Nanobody design against the acyl carrier protein of Corticibacter populi

The target was the acyl carrier protein of Corticibacter populi, possibly a single domain of it.

Target sequence: MTHEQQIRLIAAETMGVPVSEVSDDTQITDWRHMTIINDETCIALQINISASDAAQCRTVGDYIALVRGKR

Starting nanobody (VHH), numbered sequentially along the chain: QVQLQESGGGLVQAGSSLRLACAATGSDFLIRSMGWYRQAPGKQRGMVAIITSRGRTKYADSVKGRFTISRDNAKNTVYLQMNSLKPEDTATYYCHALALPLRSDRPVSYDYWGQGTQVTVSS

Predicted structure:
Amino acid sequence: MTHEQQIRLIAAETMGVPVSEVSDDTQITDWRHMTIINDETCIALQINISASDAAQCRTVGDYIALVRGKR
Amino acid sequence: QVQLQESGGGLVQAGSSLRLACAATGSDFLIRSMGWYRQAPGKQRGMVAIITSRGRTKYADSVKGRFTISRDNAKNTVYLQMNSLKPEDTATYYCHALALPLRSDRPVSYDYWGQGTQVTVSS
């Protein structure tokens, strides 16, 4: 499973939607969801992304790009 | 405010087991993660184990396979099962929580620490 696929699964779990409905354009409008997505992703991928950097993301695609930049 | 209370420390012989518990109390917070850190005299505080709100875990290499972190969401309590204890595990063990105030205008999280519980492993 790619890091992108793991992030999409985490986002789907957190937002309570099927992973098949998660695209790069999927909005993360609840800041609590963004917080949890970042926590789970950082542990799953063994990376560190600050809460302030994660909070700048508006979509799942934004977050995936952020994660790729921190690798 | 989140308050953390550790219990379960003590003096044991090498090869023994201990189970630490940390109860979190407070309202109007989202608990993002909880975990255990330890500090021996003359050393920096180091991560032992972390558990996320959805149950993903991370361990320090020195404890993998011997320690297990778990949580009871109904009690807001995390546990550290410590098996096959070694003298090198001797330390003060601190519960940690990363929590986010629900009524804040800002999504700023805070670190909360317990007072620590002593674990001493004799040879």
């Amino acid at each position: 499973m790619t890091h992108e696929q793991q992030i999409r699964l985490i986002a789907a779990e957190t937002m309570g939607v099927p992973v098949s409905e998660v695209s790069d354009d999927t909005q993360i409008t609840d800041w609590r969801h963004m917080t949890i997505i970042n926590d789970e992703t950082c542990i799953a991928l063994q990376i560190n992304i600050s809460a302030s950097d994660a909070a700048q993301c508006r979509t799942v695609g934004d977050y995936i790009a952020l994660v790729r930049g921190k690798r | 405010q989140v308050q953390l209370q550790e219990s379960g420390g003590g003096l044991v012989q090498a090869g023994s087991s201990l189970r630490l518990a940390c109860a979190a109390t407070g309202s109007d917070f989202l608990i993002r993660s909880m975990g255990w850190y330890r500090q021996a005299p003359g050393k920096q505080r180091g991560m032992v184990a972390i558990i996320t709100s959805r149950g993903r875990t991370k361990y320090a290499d020195s404890v993998k396979g011997r320690f297990t972190i778990s949580r009871d969401n109904a009690k807001n309590t995390v546990y550290l099962q410590m098996n096959s204890l070694k003298p090198e595990d001797t330390a003060t063990y601190y519960c940690h929580a990363l929590a986010l105030p629900l009524r804040s205008d800002r999504p700023v999280s805070y670190d909360y620490w317990g007072q620590g519980t002593q674990v001493t492993v004799s040879s």

All structures and binding effects described here were predicted, and none were measured.

The first candidate, I50R/L102I, was predicted to bind the target worse than the starting sequence and was dropped. Binder I50 in CDR2 had made no steady contact, and L102 in CDR3 had only grazed target R32. The variant could not be placed reliably on the target, so those sparse contacts did not explain the loss, and neither replacement could be singled out.

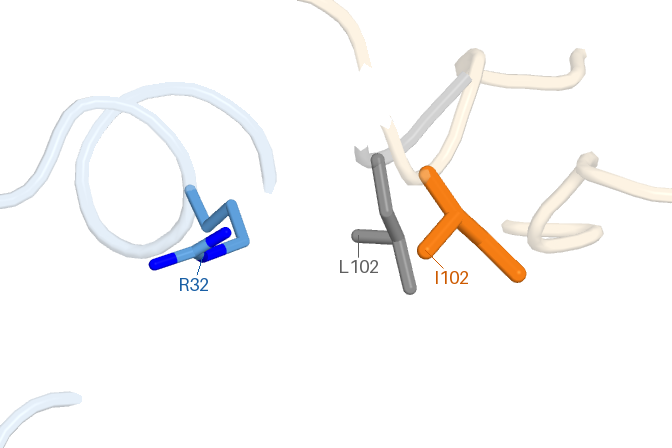
L102I is shown beside target R32, with the old side chain in gray, the new one in orange and target residues in blue. In every panel, a dashed line is a polar contact in that particular model; the discussion ignores those that don't recur across predictions.

As a variant of the parent sequence, R54Y was a weaker predicted binder. Binder R54 in CDR2 had rested against target E13 and E40 and formed a backbone hydrogen bond to E40. With tyrosine, the binding position became uncertain. A neutral, rigid ring was probably a poor substitute for a flexible, positively charged chain beside these acidic residues.

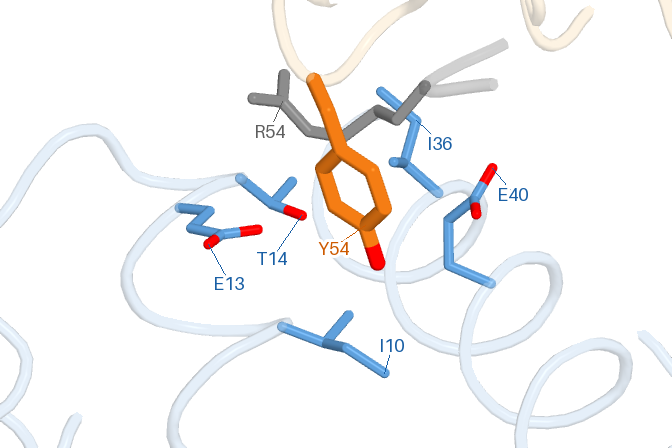
R54Y is shown with target I10, E13, T14, I36 and E40.

In the predictions, R32K appeared to be neutral, and it was not retained. Binder R32 in CDR1 had touched target T35 and D39 and formed a salt bridge with D39. Lysine stayed against D39 without the salt bridge and hydrogen-bonded to T35. The even result suggested that the salt bridge could be traded for another polar contact.

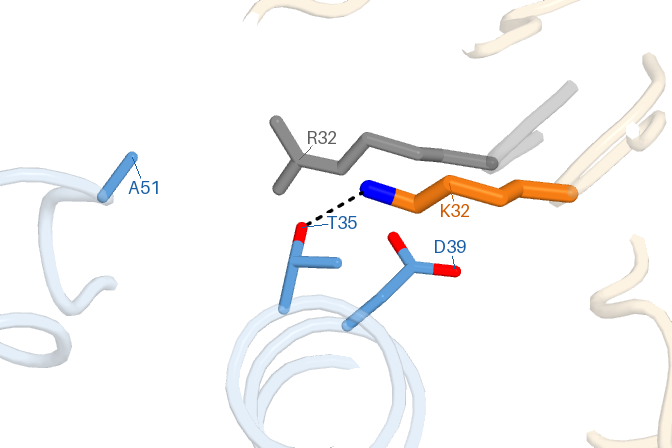
R32K is shown with target T35, D39 and A51.

What R32Y/R54F did was reduce predicted binding. Binder R32 had been paired with target D39, and R54 had lain against target E13 and E40, but the doubly aromatic variant had no dependable placement. Removing positive charge from both sites beside an acidic surface was a plausible cause. The result echoed R54Y, although the share of each replacement remained unknown.

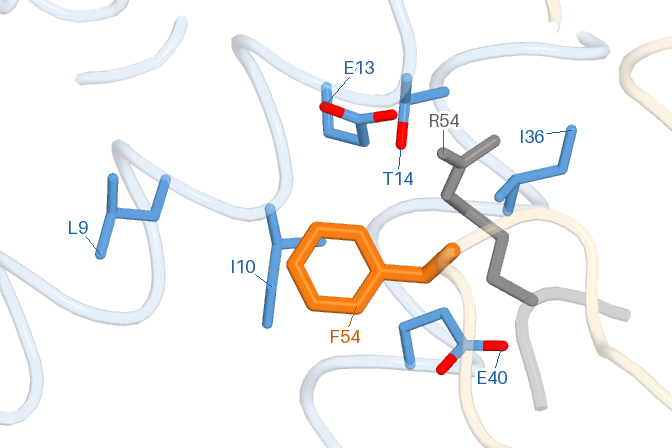
R54F is shown with target L9, I10, E13, T14, I36 and E40.

With R56Q included, the binder was expected to underperform the parent sequence. Binder R56 in CDR2 had formed salt bridges with target E13 and E40 while leaning on I10. Glutamine can donate hydrogen bonds, but it is shorter and uncharged, and its complex could not be modelled with confidence. The ionic pairing therefore seemed important.

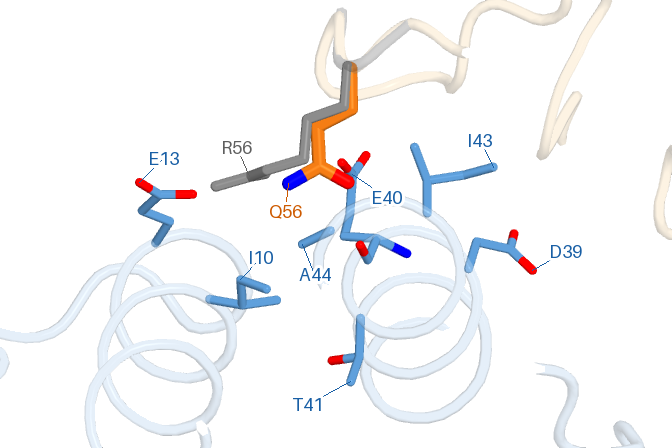
R56Q is laid onto the earlier design's pose, with target I10, E13, D39, E40, I43 and A44.

With R54G in place, the binder appeared to fall short of the parent sequence in predicted binding. Glycine removed the side chain that had lain against target E13 and E40, and no reliable arrangement emerged. It could in principle still make the backbone hydrogen bond to E40, so the side chain itself probably mattered, though a looser loop may also have contributed. Both an aromatic ring and the absence of a side chain had now fared worse than a long basic residue.

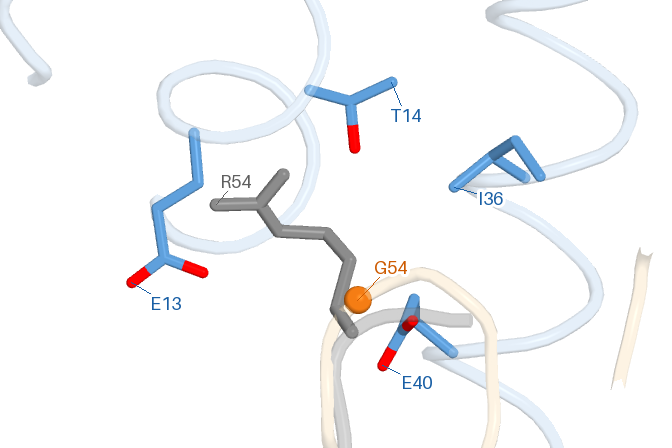
R54G is shown with target E13, T14, I36 and E40.

The P101G/P107Q candidate was predicted to bind worse and was set aside. In the binder's CDR3, P107 had sat against target W31 and P101 had brushed it, while the variant's contacts could not be established. Proline restricts the backbone and offers a nonpolar ring that suits a tryptophan face. Losing either property might have hurt, but the two replacements were not tested separately.

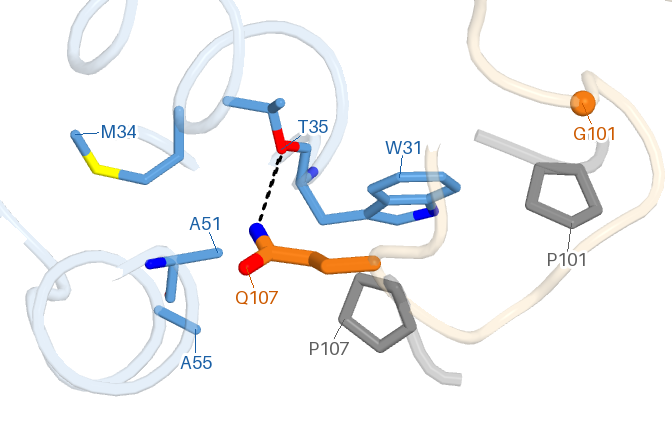
P101G/P107Q is shown with target W31, M34, T35, A51 and A55.

Relative to the parent sequence, T52S was an equally effective binder in the predictions, and threonine stayed. Binder T52 in CDR2 had hydrogen-bonded to target E40 and fitted against E40 and I43. Serine kept the hydrogen bond but lost the packing. Elsewhere, binder R32 lost its packing against target D39, and binder K58 its contact with target I43. Since these losses carried no evident cost, the hydroxyl seemed to be the more useful part of residue 52.

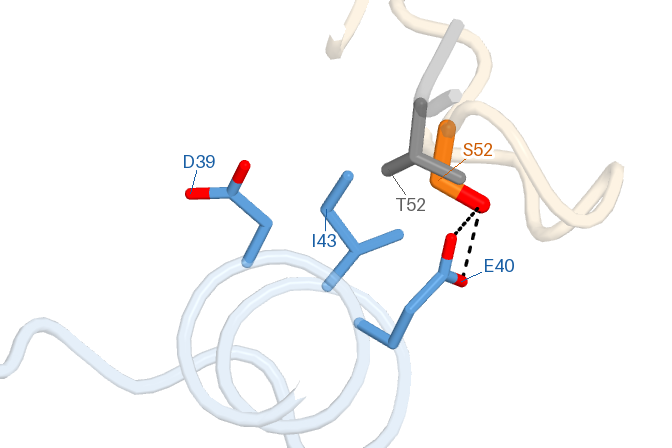
T52S is shown with target D39, E40 and I43.

According to the modelling, R54K/L102V boosted binding, and this candidate became the parent sequence. Binder K54 reproduced arginine's contacts with target E13 and E40, including the backbone hydrogen bond. V102 formed a backbone hydrogen bond to target R32, which leucine had only skimmed. Binder L100 also came against target R32, and binder S53 gained a backbone hydrogen bond to target E40. The binder's own R32 picked up target I36 while losing its packing against D39.

Lysine fitted the inference that position 54 suited a long, positive side chain, and the smaller valine may have let CDR3 settle closer. Neither replacement was isolated, so the gain belonged to the pair.

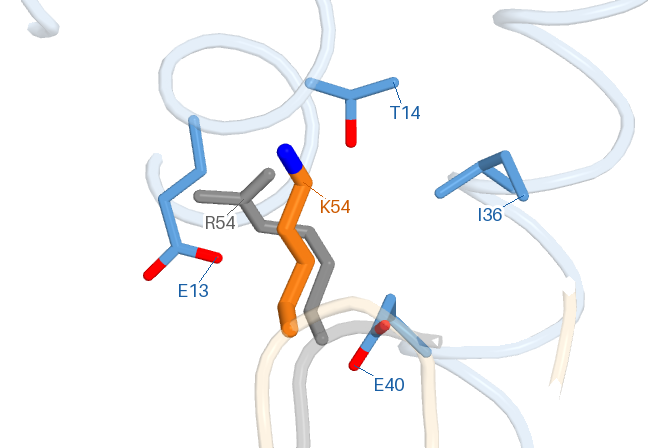
R54K is shown with target E13, T14, I36 and E40.

The effect of S53R/K58R was to strengthen predicted binding, and both replacements were carried forward. In the binder's CDR2, S53 had hydrogen-bonded to target E40 through its backbone and side chain, whereas R53 kept only the backbone bond. R58 preserved lysine's contact with target I43 and added a hydrogen bond to the backbone of target C42. Arginine's reach and broad hydrogen-bonding tip could account for that bond, and the added charge at 53 may have suited the acidic surroundings. Their separate contributions were not resolved.

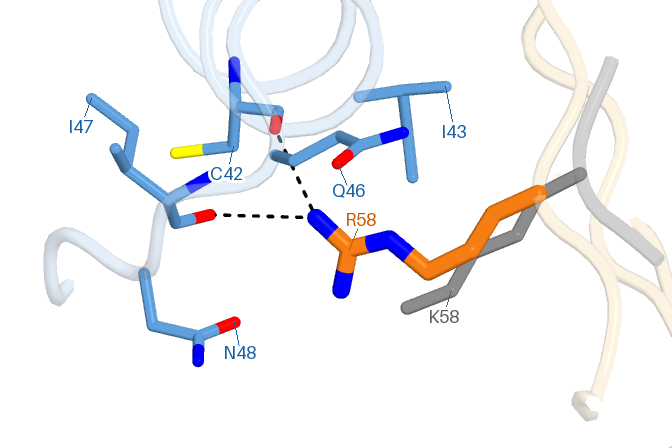
K58R is shown with target C42, I43, Q46, I47 and N48.

When it carried R58D/V108I, the binder was expected to underperform the parent sequence by a wide margin, and the candidate was discarded. Binder R58 had engaged target I43 and the C42 backbone, while V108 in CDR3 had made only glancing contact with target W31. The variant had no trustworthy binding position. Aspartate is short, negative and unable to donate a hydrogen bond to a backbone carbonyl, which made it the likelier cause, but V108I could not be excluded.

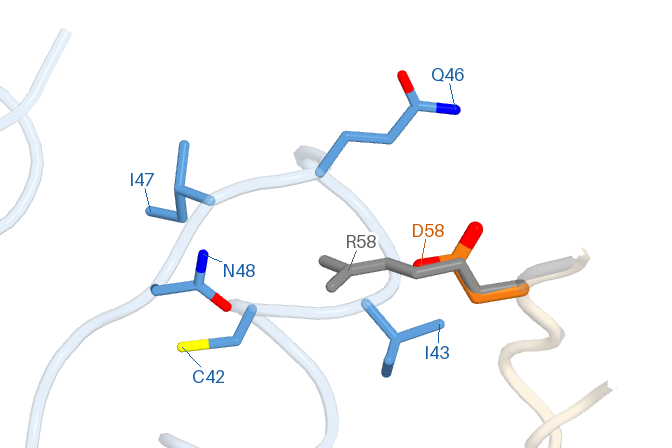
R58D is laid onto the earlier design's pose, with target C42, I43, Q46, I47 and N48.

With R56Y in place, the binder appeared far weaker than the parent sequence in the predictions. By this stage binder R56 lay against target I10, E40, I43 and A44 and still formed salt bridges with E13 and E40. The tyrosine variant could not be positioned with any certainty. Its ring might have suited the nonpolar neighbors, but its hydroxyl apparently could not stand in for a positive charge between the glutamates.

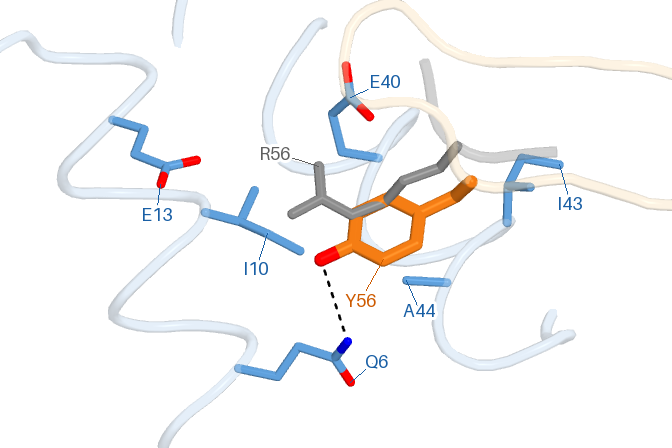
R56Y is shown with target Q6, I10, E13, E40, I43 and A44.

The R56I candidate was predicted to bind far worse and was rejected. Isoleucine offered a purely nonpolar surface to target I10, I43 and A44, and nothing to replace the salt bridges with E13 and E40. Again the complex was poorly defined. Polar, aromatic and aliphatic replacements had all lost ground at binder position 56, and the missing charge was the simplest explanation that covered them.

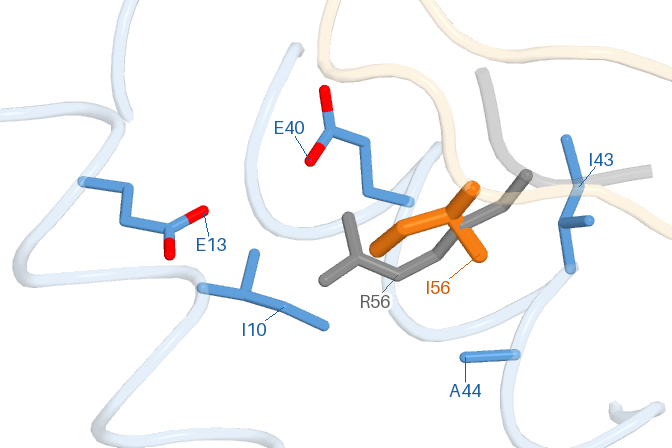
R56I is shown with target I10, E13, E40, I43 and A44.

Compared with the parent sequence, R32N was a stronger predicted binder, and it was adopted. Binder R32 had touched target T35 and I36 and formed a salt bridge with D39. Asparagine kept the I36 contact and hydrogen-bonded to both D39 and E40. Next to it, binder S33 gained backbone and side-chain hydrogen bonds to target D39, and binder L98 came against the same residue. Hydrogen bonds were lost between binder R53 and target E40, binder R58 and target C42, and binder S104 and target W31.

The shorter side chain probably made room for its neighbors to approach D39. That reading also fitted R32K, which had kept a long chain and gained nothing. Unlike position 56, this site did not need a positive charge to face acidic residues.

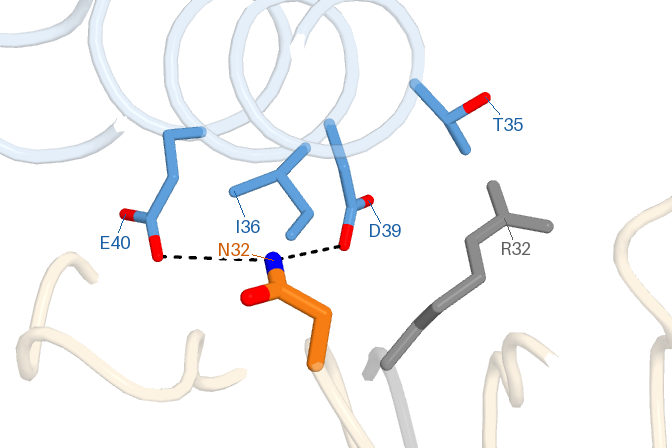
R32N is shown with target T35, I36, D39 and E40.

In the calculations, L98Y appeared to boost binding, and it joined the parent sequence. Binder L98 in CDR3 had touched target D39, and tyrosine extended across both D39 and T35. Binder R106 and Y110 gained contact with target W31, and binder L30 with target I36, although binder S33 lost its backbone hydrogen bond to D39. The broader ring probably covered this stretch of helix more fully and helped seat the rest of CDR3 against W31.

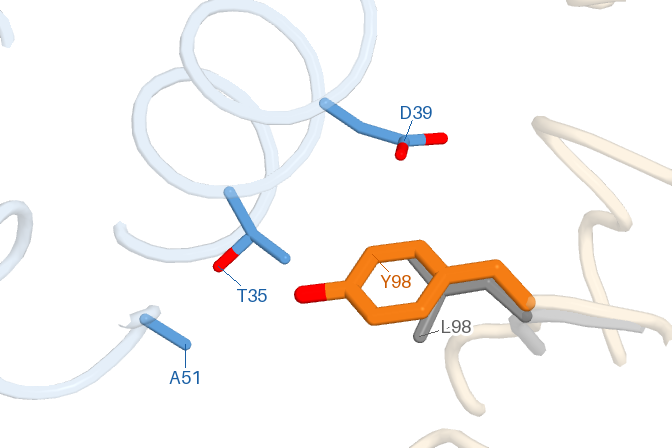
L98Y is shown with target T35, D39 and A51.

What D105E did was leave predicted binding as it was, so aspartate remained. Binder residue 105 in CDR3 only grazed target W31 before and after the replacement. The extra methylene kept the same charge and found no new partner, as might be expected at the edge of an interface.

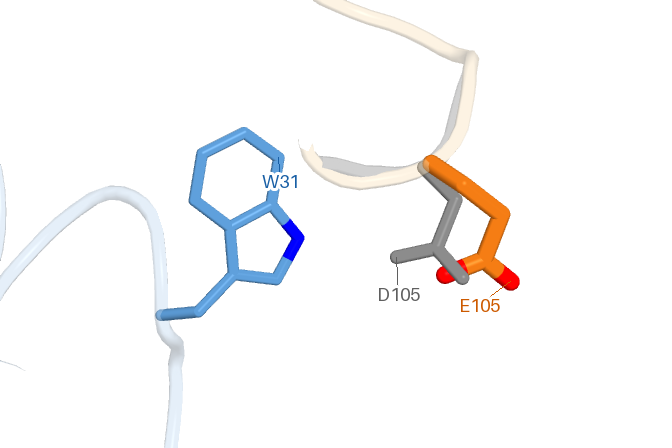
D105E is shown beside target W31.

With N32H/R56K included, the binder was expected to fall far below the parent sequence, and the pair was not kept. Binder N32 had touched target I36 and hydrogen-bonded to D39 and E40, while R56 had contacted I10 and A44 and bridged E13 and E40. No credible placement was found for the variant. Histidine may have crowded the space that suited asparagine, and lysine, despite its charge, may have been unable to span the glutamates as arginine's forked tip did. Either or both could have been responsible.

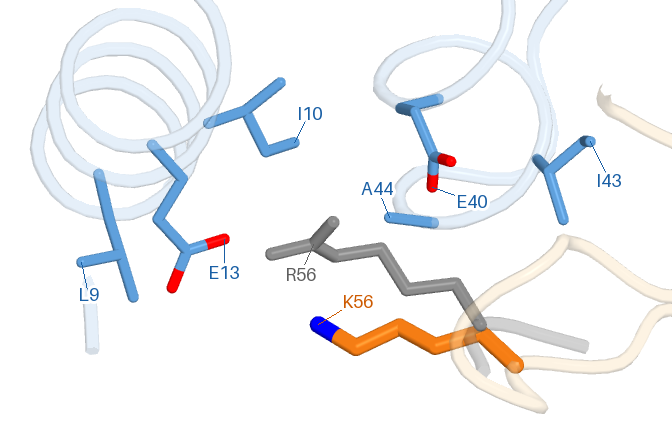
R56K is shown with target L9, I10, E13, E40, I43 and A44.

The best design overall carried R32N/S53R/R54K/K58R/L98Y/L102V. It was predicted to bind far better than the starting nanobody, and its interface was modelled with confidence.

Final sequence: QVQLQESGGGLVQAGSSLRLACAATGSDFLINSMGWYRQAPGKQRGMVAIITRKGRTRYADSVKGRFTISRDNAKNTVYLQMNSLKPEDTATYYCHAYALPVRSDRPVSYDYWGQGTQVTVSS

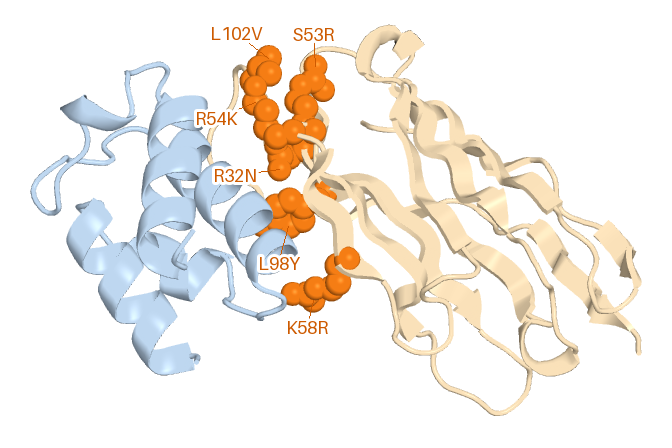
The whole final complex is shown with the target in pale blue, the binder in pale orange and the side chains that differ from the start as orange spheres.

The predictions favored a binder whose CDR2 met target E13 and E40 with long basic side chains: arginine at 56 for the salt bridges, and lysine or arginine at 54. A small hydroxyl-bearing residue at 52 supplied a further hydrogen bond to E40. Binder I50, T52 and R58 covered target I43, and in the final model R58 also touched Q46 and hydrogen-bonded to N48 and the I47 backbone. Around target D39, the preference was for compact polar groups at binder N32 and S33, with the aromatic Y98 lying across T35 and D39.

Target W31 and its helix were best served in the models by nonpolar and aromatic surfaces, with binder L100, P101, P107, Y110 and the chain of R106 against W31, and L30 and L100 against I36. The backbones of binder P101, V102 and S104 hydrogen-bonded to target R32. The predictions argued most clearly against uncharged residues at binder position 56 and against tyrosine or glycine at 54. On the weaker evidence of paired replacements, they also disfavored an acid at 58, arginine at 50, a ring at 32, lysine at 56 and removal of the CDR3 prolines.